Student: The site on this addiction module antidote protein from Pseudomonadota mixes charged and greasy helical side chains with a strand's exposed backbone. How does a nanobody satisfy both?

The target: MSQVLEDGDNDELIRSLGHIAKAKGMAVVAKDSGLGRESLYKALSPGSQPRFETITKVINALGLKISIHT

The starting nanobody: QVQLVESGGGVVQPGRSLRLSCAASGSIFNSLSVGWYRQAPGKQRELVASIHSIDGRINYADSVKGRFTISRDNSKNTMYLQMNSLKPEDTAVYYCYALLLERAPSGPRYLSFYWGQGTQVTVSS

This is the structural model for those sequences.
Amino acid sequence: MSQVLEDGDNDELIRSLGHIAKAKGMAVVAKDSGLGRESLYKALSPGSQPRFETITKVINALGLKISIHT
Amino acid sequence: QVQLVESGGGVVQPGRSLRLSCAASGSIFNSLSVGWYRQAPGKQRELVASIHSIDGRINYADSVKGRFTISRDNSKNTMYLQMNSLKPEDTAVYYCYALLLERAPSGPRYLSFYWGQGTQVTVSS
Repeated sequence: MSQVLEDGDNDELIRSLGHIAKAKGMAVVAKDSGLGRESLYKALSPGSQPRFETITKVINALGLKISIHT
Repeated sequence: QVQLVESGGGVVQPGRSLRLSCAASGSIFNSLSVGWYRQAPGKQRELVASIHSIDGRINYADSVKGRFTISRDNSKNTMYLQMNSLKPEDTAVYYCYALLLERAPSGPRYLSFYWGQGTQVTVSS
């Protein structure tokens, strides 16, 4: 987790979160995450570099936990 | 539980080809994303290629487009990276990954990253 998230290339995580959020509904996810709707779309854009805190809010709003296995 | 094992790395001359394999010990059928990252000495780990299960989209880093091809064989639970026209800049440890959306029997859903241990690719004259 820390290596992938802290080293900056989170495109695959962000892209996957975008698919899940779209399926649940972007308005619902914005409400549940406490993000503005514009902020949510920006954070989930490919190539964005959202803060770890923002990523965590989206993950929690989706009812997900993260695990890393090596 | 899934374990990923890369193979196929080695030392080759510029212009040559290598094919990497990534064998999974468990099913990656429900993966959101599978693919390859690489890390060169002193650099950040970067995405090389990915396959997304939901829409079937394949993404490549700009530096490898037209030279590398990612594929998967679900019957063998294996994915591949065909690397053609190799350059010294492709020298790195290559890691396969699988990103799964997993559900415990009576618990929350997990966004689970599974990583291989890496295989070295060295392109040198």

Tutor: Initially, binder CDR1, CDR2 and nearby framework meet the helix around target Glu12, Arg15 and His19, while CDR3 pairs with the strand from Lys65 to His69. All structures and binding effects here are computed, not measured. Numbering is sequential, not an antibody scheme, and each round alters the parent, the best design so far.

Student: Does S50H+L111W send binding up, down or flat?

Tutor: Far down, by prediction. Binder Ser50 in CDR2 hydrogen-bonded to target Glu12, and CDR3's Leu111 touched target Leu17 while pairing with the strand. The variant cannot be placed reliably; either larger ring might crowd the interface.

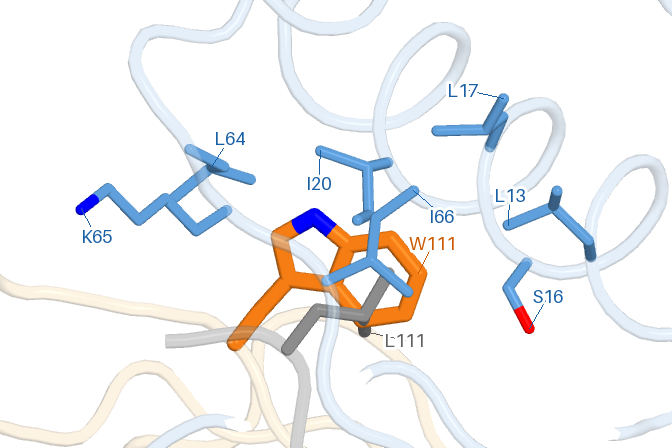
L111W near target Leu13, Leu17 and Leu64, with the old side chain gray, the new orange and target residues blue. Throughout, dashed lines are the polar contacts of just the one model drawn; the description keeps to bonds found in a majority of the models.

Student: Does R57P+Y114F improve, impair or maintain binding?

Tutor: It likely maintains it, so the parent stays. Proline in CDR2 removes a positive charge near target Arg15 but makes no lasting contact. In CDR3, Phe114 meets target His69 as tyrosine did, suggesting the hydroxyl is dispensable.

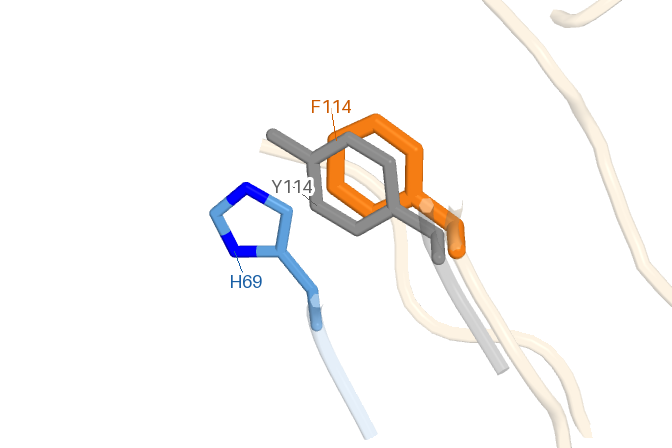
Y114F beside target His69.

Student: Should H52Q be avoided?

Tutor: Not necessarily; it is predicted neutral, though not kept. Glutamine in CDR2 reproduces histidine's hydrogen bond to target Glu12 and contact with Arg15. Binder Arg109 loses its bond to target Leu62's backbone, at no evident cost.

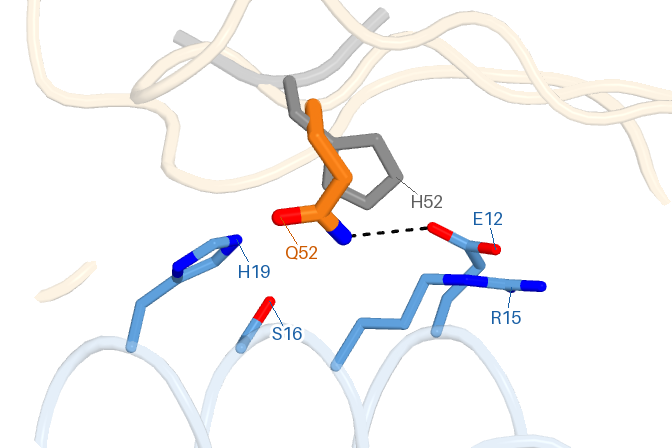
H52Q among target Glu12, Arg15, Ser16 and His19.

Student: What is the consequence of S50L+L111I+S112R?

Tutor: Sharply reduced predicted binding, with no trustworthy pose. Leucine cannot replace binder Ser50's hydrogen bond to target Glu12, isoleucine branches close to the paired backbone, and arginine displaces the small CDR3 serine that bonded to target Ser67. Any could be responsible.

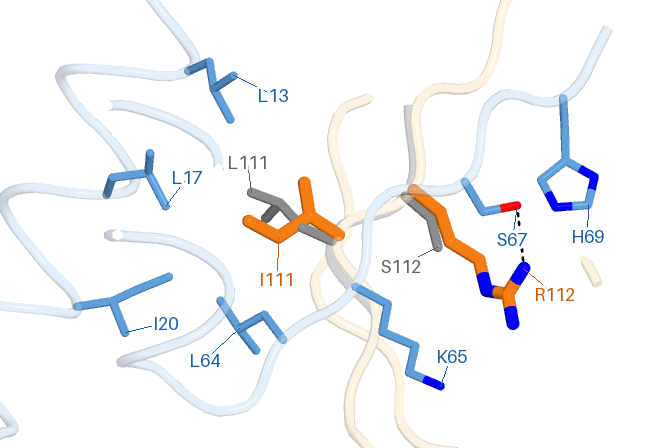
L111I+S112R near target Leu17, Lys65 and Ser67.

Student: Is S33H+L111M better or worse than the parent?

Tutor: Worse, the model predicts. CDR1's Ser33 hydrogen-bonded to target Glu12; histidine is bulkier, and methionine is more flexible than binder Leu111. The pose is too uncertain to show which matters.

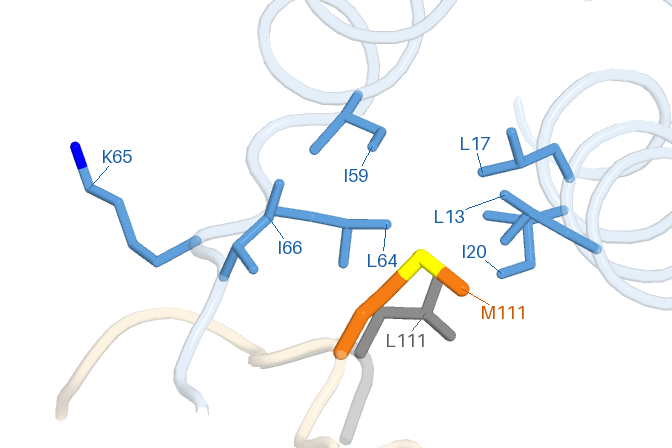
L111M near target Leu17, Ile59 and Leu64.

Student: F113Y: up, down or flat?

Tutor: Flat in the prediction, so the parent stands. This CDR3 ring still lies against target Leu13 and Ile68, with strand pairing intact. The hydroxyl adds a hydrogen bond to Leu13's backbone, perhaps only repaying the cost of shedding water.

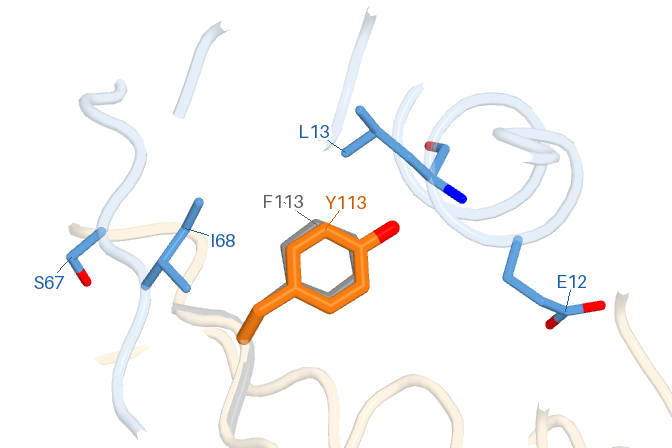
F113Y beside target Leu13 and Ile68.

Student: What would you estimate for R57Y+F113Y?

Tutor: It likely improves binding, and becomes the parent. Binder Tyr57 rests against target Arg15, replacing repulsion, and binder Asp55 gains a salt bridge to Arg15 and a hydrogen bond to His19. Binder Tyr113 keeps target Ile68 but leaves Leu13, and binder Ser33 and Arg109 lose hydrogen bonds. Since F113Y alone was neutral, Tyr57 probably drives the gain. The proline result suggests that removing the charge is not enough.

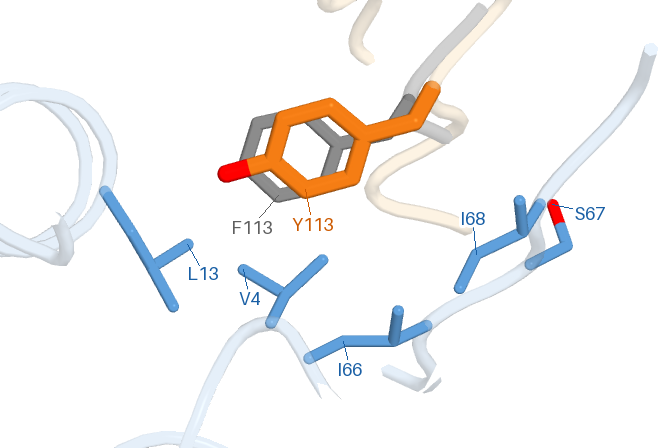
F113Y near target Leu13, Ile66 and Ile68.

Student: Should I steer clear of I54Y+Y57D?

Tutor: Yes, predicted binding drops. CDR2's Tyr54 touches target His19 as isoleucine did, and Asp57 forms a salt bridge with target Arg15, but binder Asp55 loses His19. That loss, or the missing ring at 57, may outweigh the new charge pair.

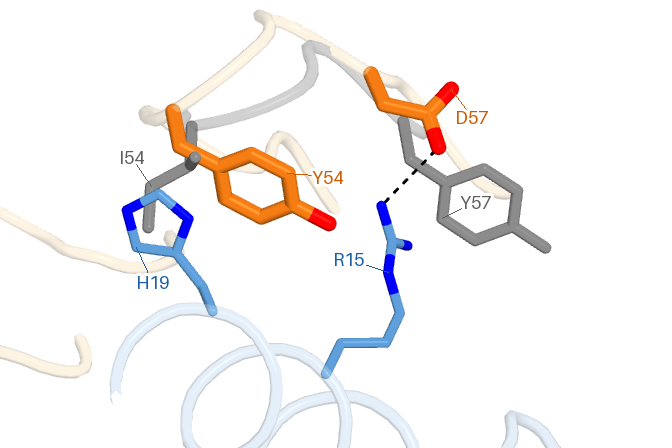
I54Y+Y57D beside target Arg15 and His19.

Student: How would you summarise H52N+R109A?

Tutor: Enhanced binding is predicted, and both swaps carry forward. Binder Asn52 trades target Glu12 for a hydrogen bond to Ser16, still touching Arg15. CDR3's Ala109 gives up target Leu64 but keeps its backbone bond to Lys65, and binder Leu111 gains target Ile66. Shorter side chains may let the loops settle, though neither swap can be credited alone.

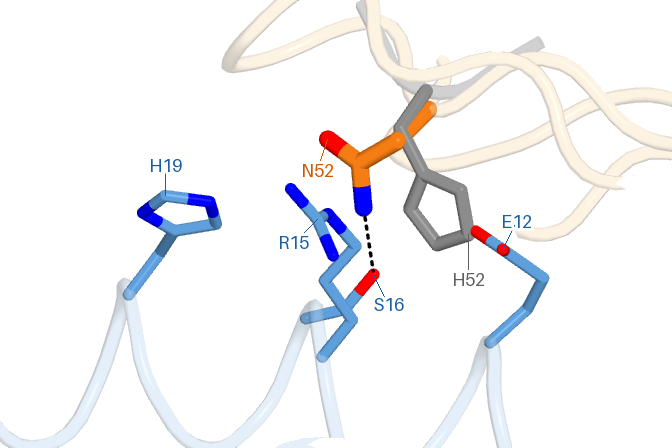
H52N among target Glu12, Arg15 and Ser16.

Student: Better or worse with L99F+L111I?

Tutor: Much worse, as modelled. CDR3's Phe99 adds target Glu12 to leucine's contact with Leu13. Binder Ile111 keeps the strand pairing and target Leu64, but exchanges Ile59 and Ile66 for Leu13, while binder Ser112 loses its bond to target Ser67. The hydrophobic fit seems sensitive to shape.

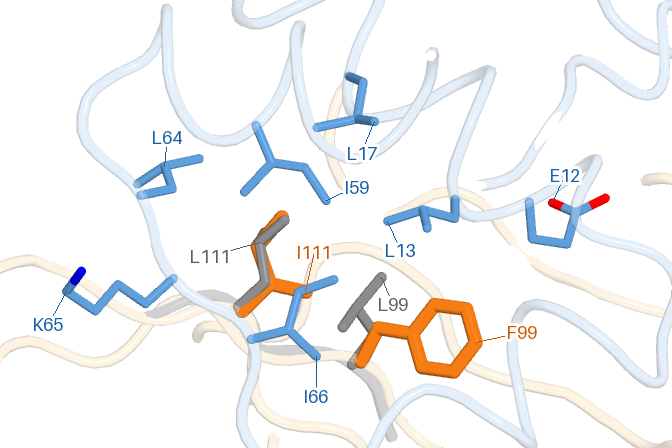
L99F+L111I near target Leu13, Ile59, Leu64 and Ile66.

Student: Which way does Y114I move binding?

Tutor: Down, by prediction. Binder Ile114 still touches target His69, and binder Gln1 joins in, so the contacts alone don't explain it. With phenylalanine tolerated earlier, a flat ring probably suits that histidine better.

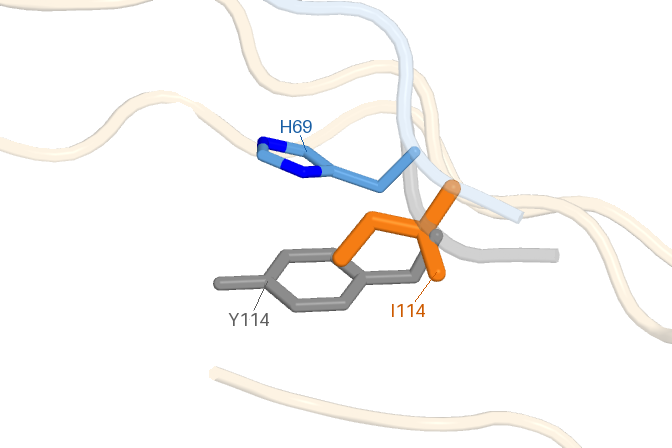
Y114I beside target His69.

Student: Does L32M+I51L improve, impair or maintain it?

Tutor: It likely maintains binding and is not adopted. CDR1's Met32 keeps target Ser16 and also reaches Ile20, while CDR2's Leu51 loses a marginal touch on Glu12. Hydrogen bonds come and go elsewhere without apparent net benefit.

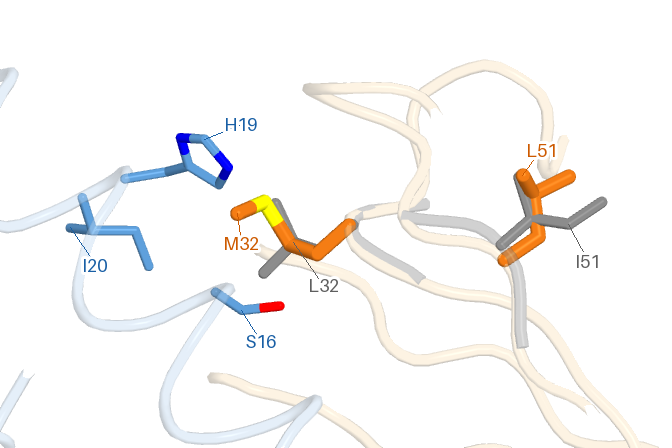
L32M+I51L near target Ser16, His19 and Ile20.

Student: Is P108Q one to avoid?

Tutor: No, it boosts predicted binding and joins the parent. CDR3's Gln108 keeps proline's contact with target Lys65 and adds a hydrogen bond to Gly63's backbone. Proline has no hydrogen to donate, so this bond plausibly explains the gain.

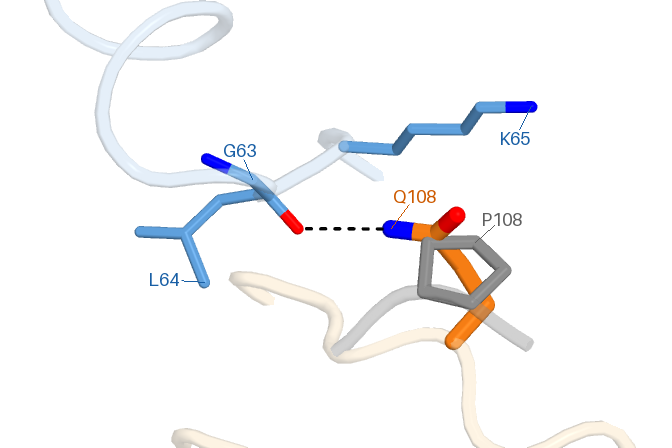
P108Q beside target Gly63, Leu64 and Lys65.

Student: What follows from S53T+S106G?

Tutor: Essentially unaltered binding is expected, so the parent remains. Neither position, in CDR2 and CDR3 respectively, holds onto the target before or after.

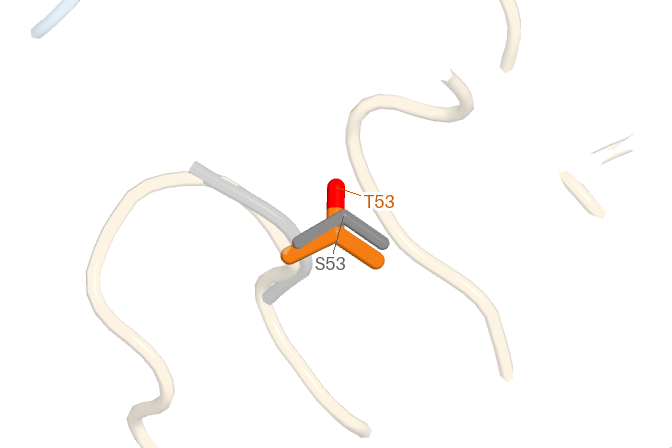
S53T, with no target residue close enough to draw.

Student: Does S33N+Y97E+R103E leave binding better or worse?

Tutor: Better, by prediction, and all are kept. Binder Asn33 sits against target Glu12, which serine by now only grazed. In CDR3, Glu97 drops tyrosine's faint Glu12 contact, and position 103 stays clear of the target. Binder Tyr113 gains target Ile66, while Asn52 loses Ser16. Closer packing may help, but the contacts don't single out a cause.

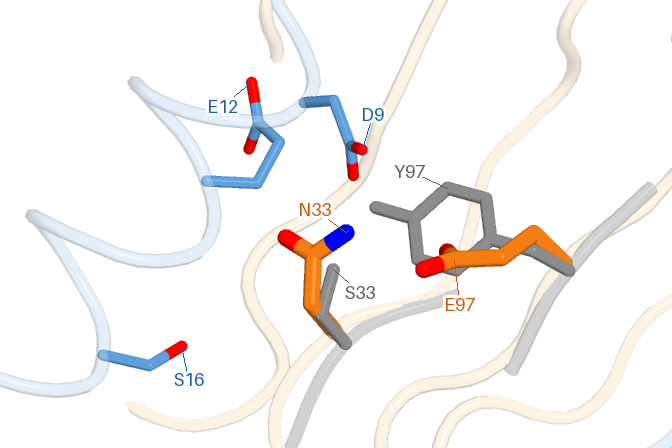
S33N+Y97E near target Asp9, Glu12 and Ser16.

Student: And I54E: up, down or flat?

Tutor: Steeply down in the prediction, with no dependable pose. Binder Ile54 lay against target His19. Glutamate removes that greasy contact and puts another negative charge beside binder Asp55, which may unsettle CDR2.

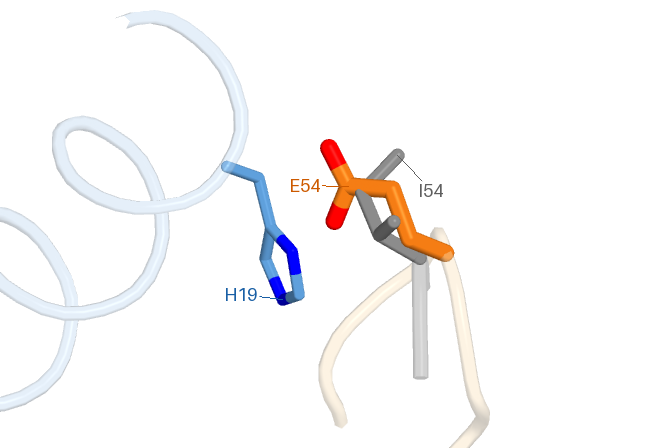
I54E near target His19, with the variant laid onto the parent's pose.

Student: Which design comes out best?

Tutor: The one carrying S33N+H52N+R57Y+Y97E+R103E+P108Q+R109A+F113Y. It is predicted to bind far better than the start, with a confidently modelled interface.

Its sequence: QVQLVESGGGVVQPGRSLRLSCAASGSIFNSLNVGWYRQAPGKQRELVASINSIDGYINYADSVKGRFTISRDNSKNTMYLQMNSLKPEDTAVYYCEALLLEEAPSGQAYLSYYWGQGTQVTVSS

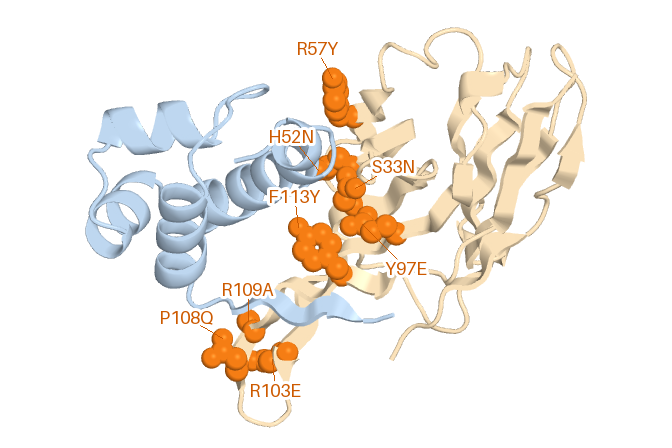
The final complex, with the target pale blue, the binder pale orange and side chains differing from the start as orange spheres.

Student: So what does this target want?

Tutor: Along the strand, the predictions favor backbone pairing from binder positions 109, 111, 113 and 115 to target Lys65, Ser67 and His69. They favor Gln108 bonding to target Gly63, Leu111 against Leu64, Ser112 bonding to Ser67, and aromatic rings at 113 and 114, facing Ile68 and His69.

On the helix, they favor small polar residues around target Glu12, such as binder Asn33, Ser50 and Asn59. Binder Asn52 and Tyr57 suit target Arg15, Ile54 suits His19, and Asp55 bridges both.

Avoid glutamate at binder position 54 and isoleucine at 114. Be wary of enlarging Ser50 or replacing Leu111: every such variant fared worse, although always alongside other swaps. And an added hydrogen bond or salt bridge does not guarantee better predicted binding.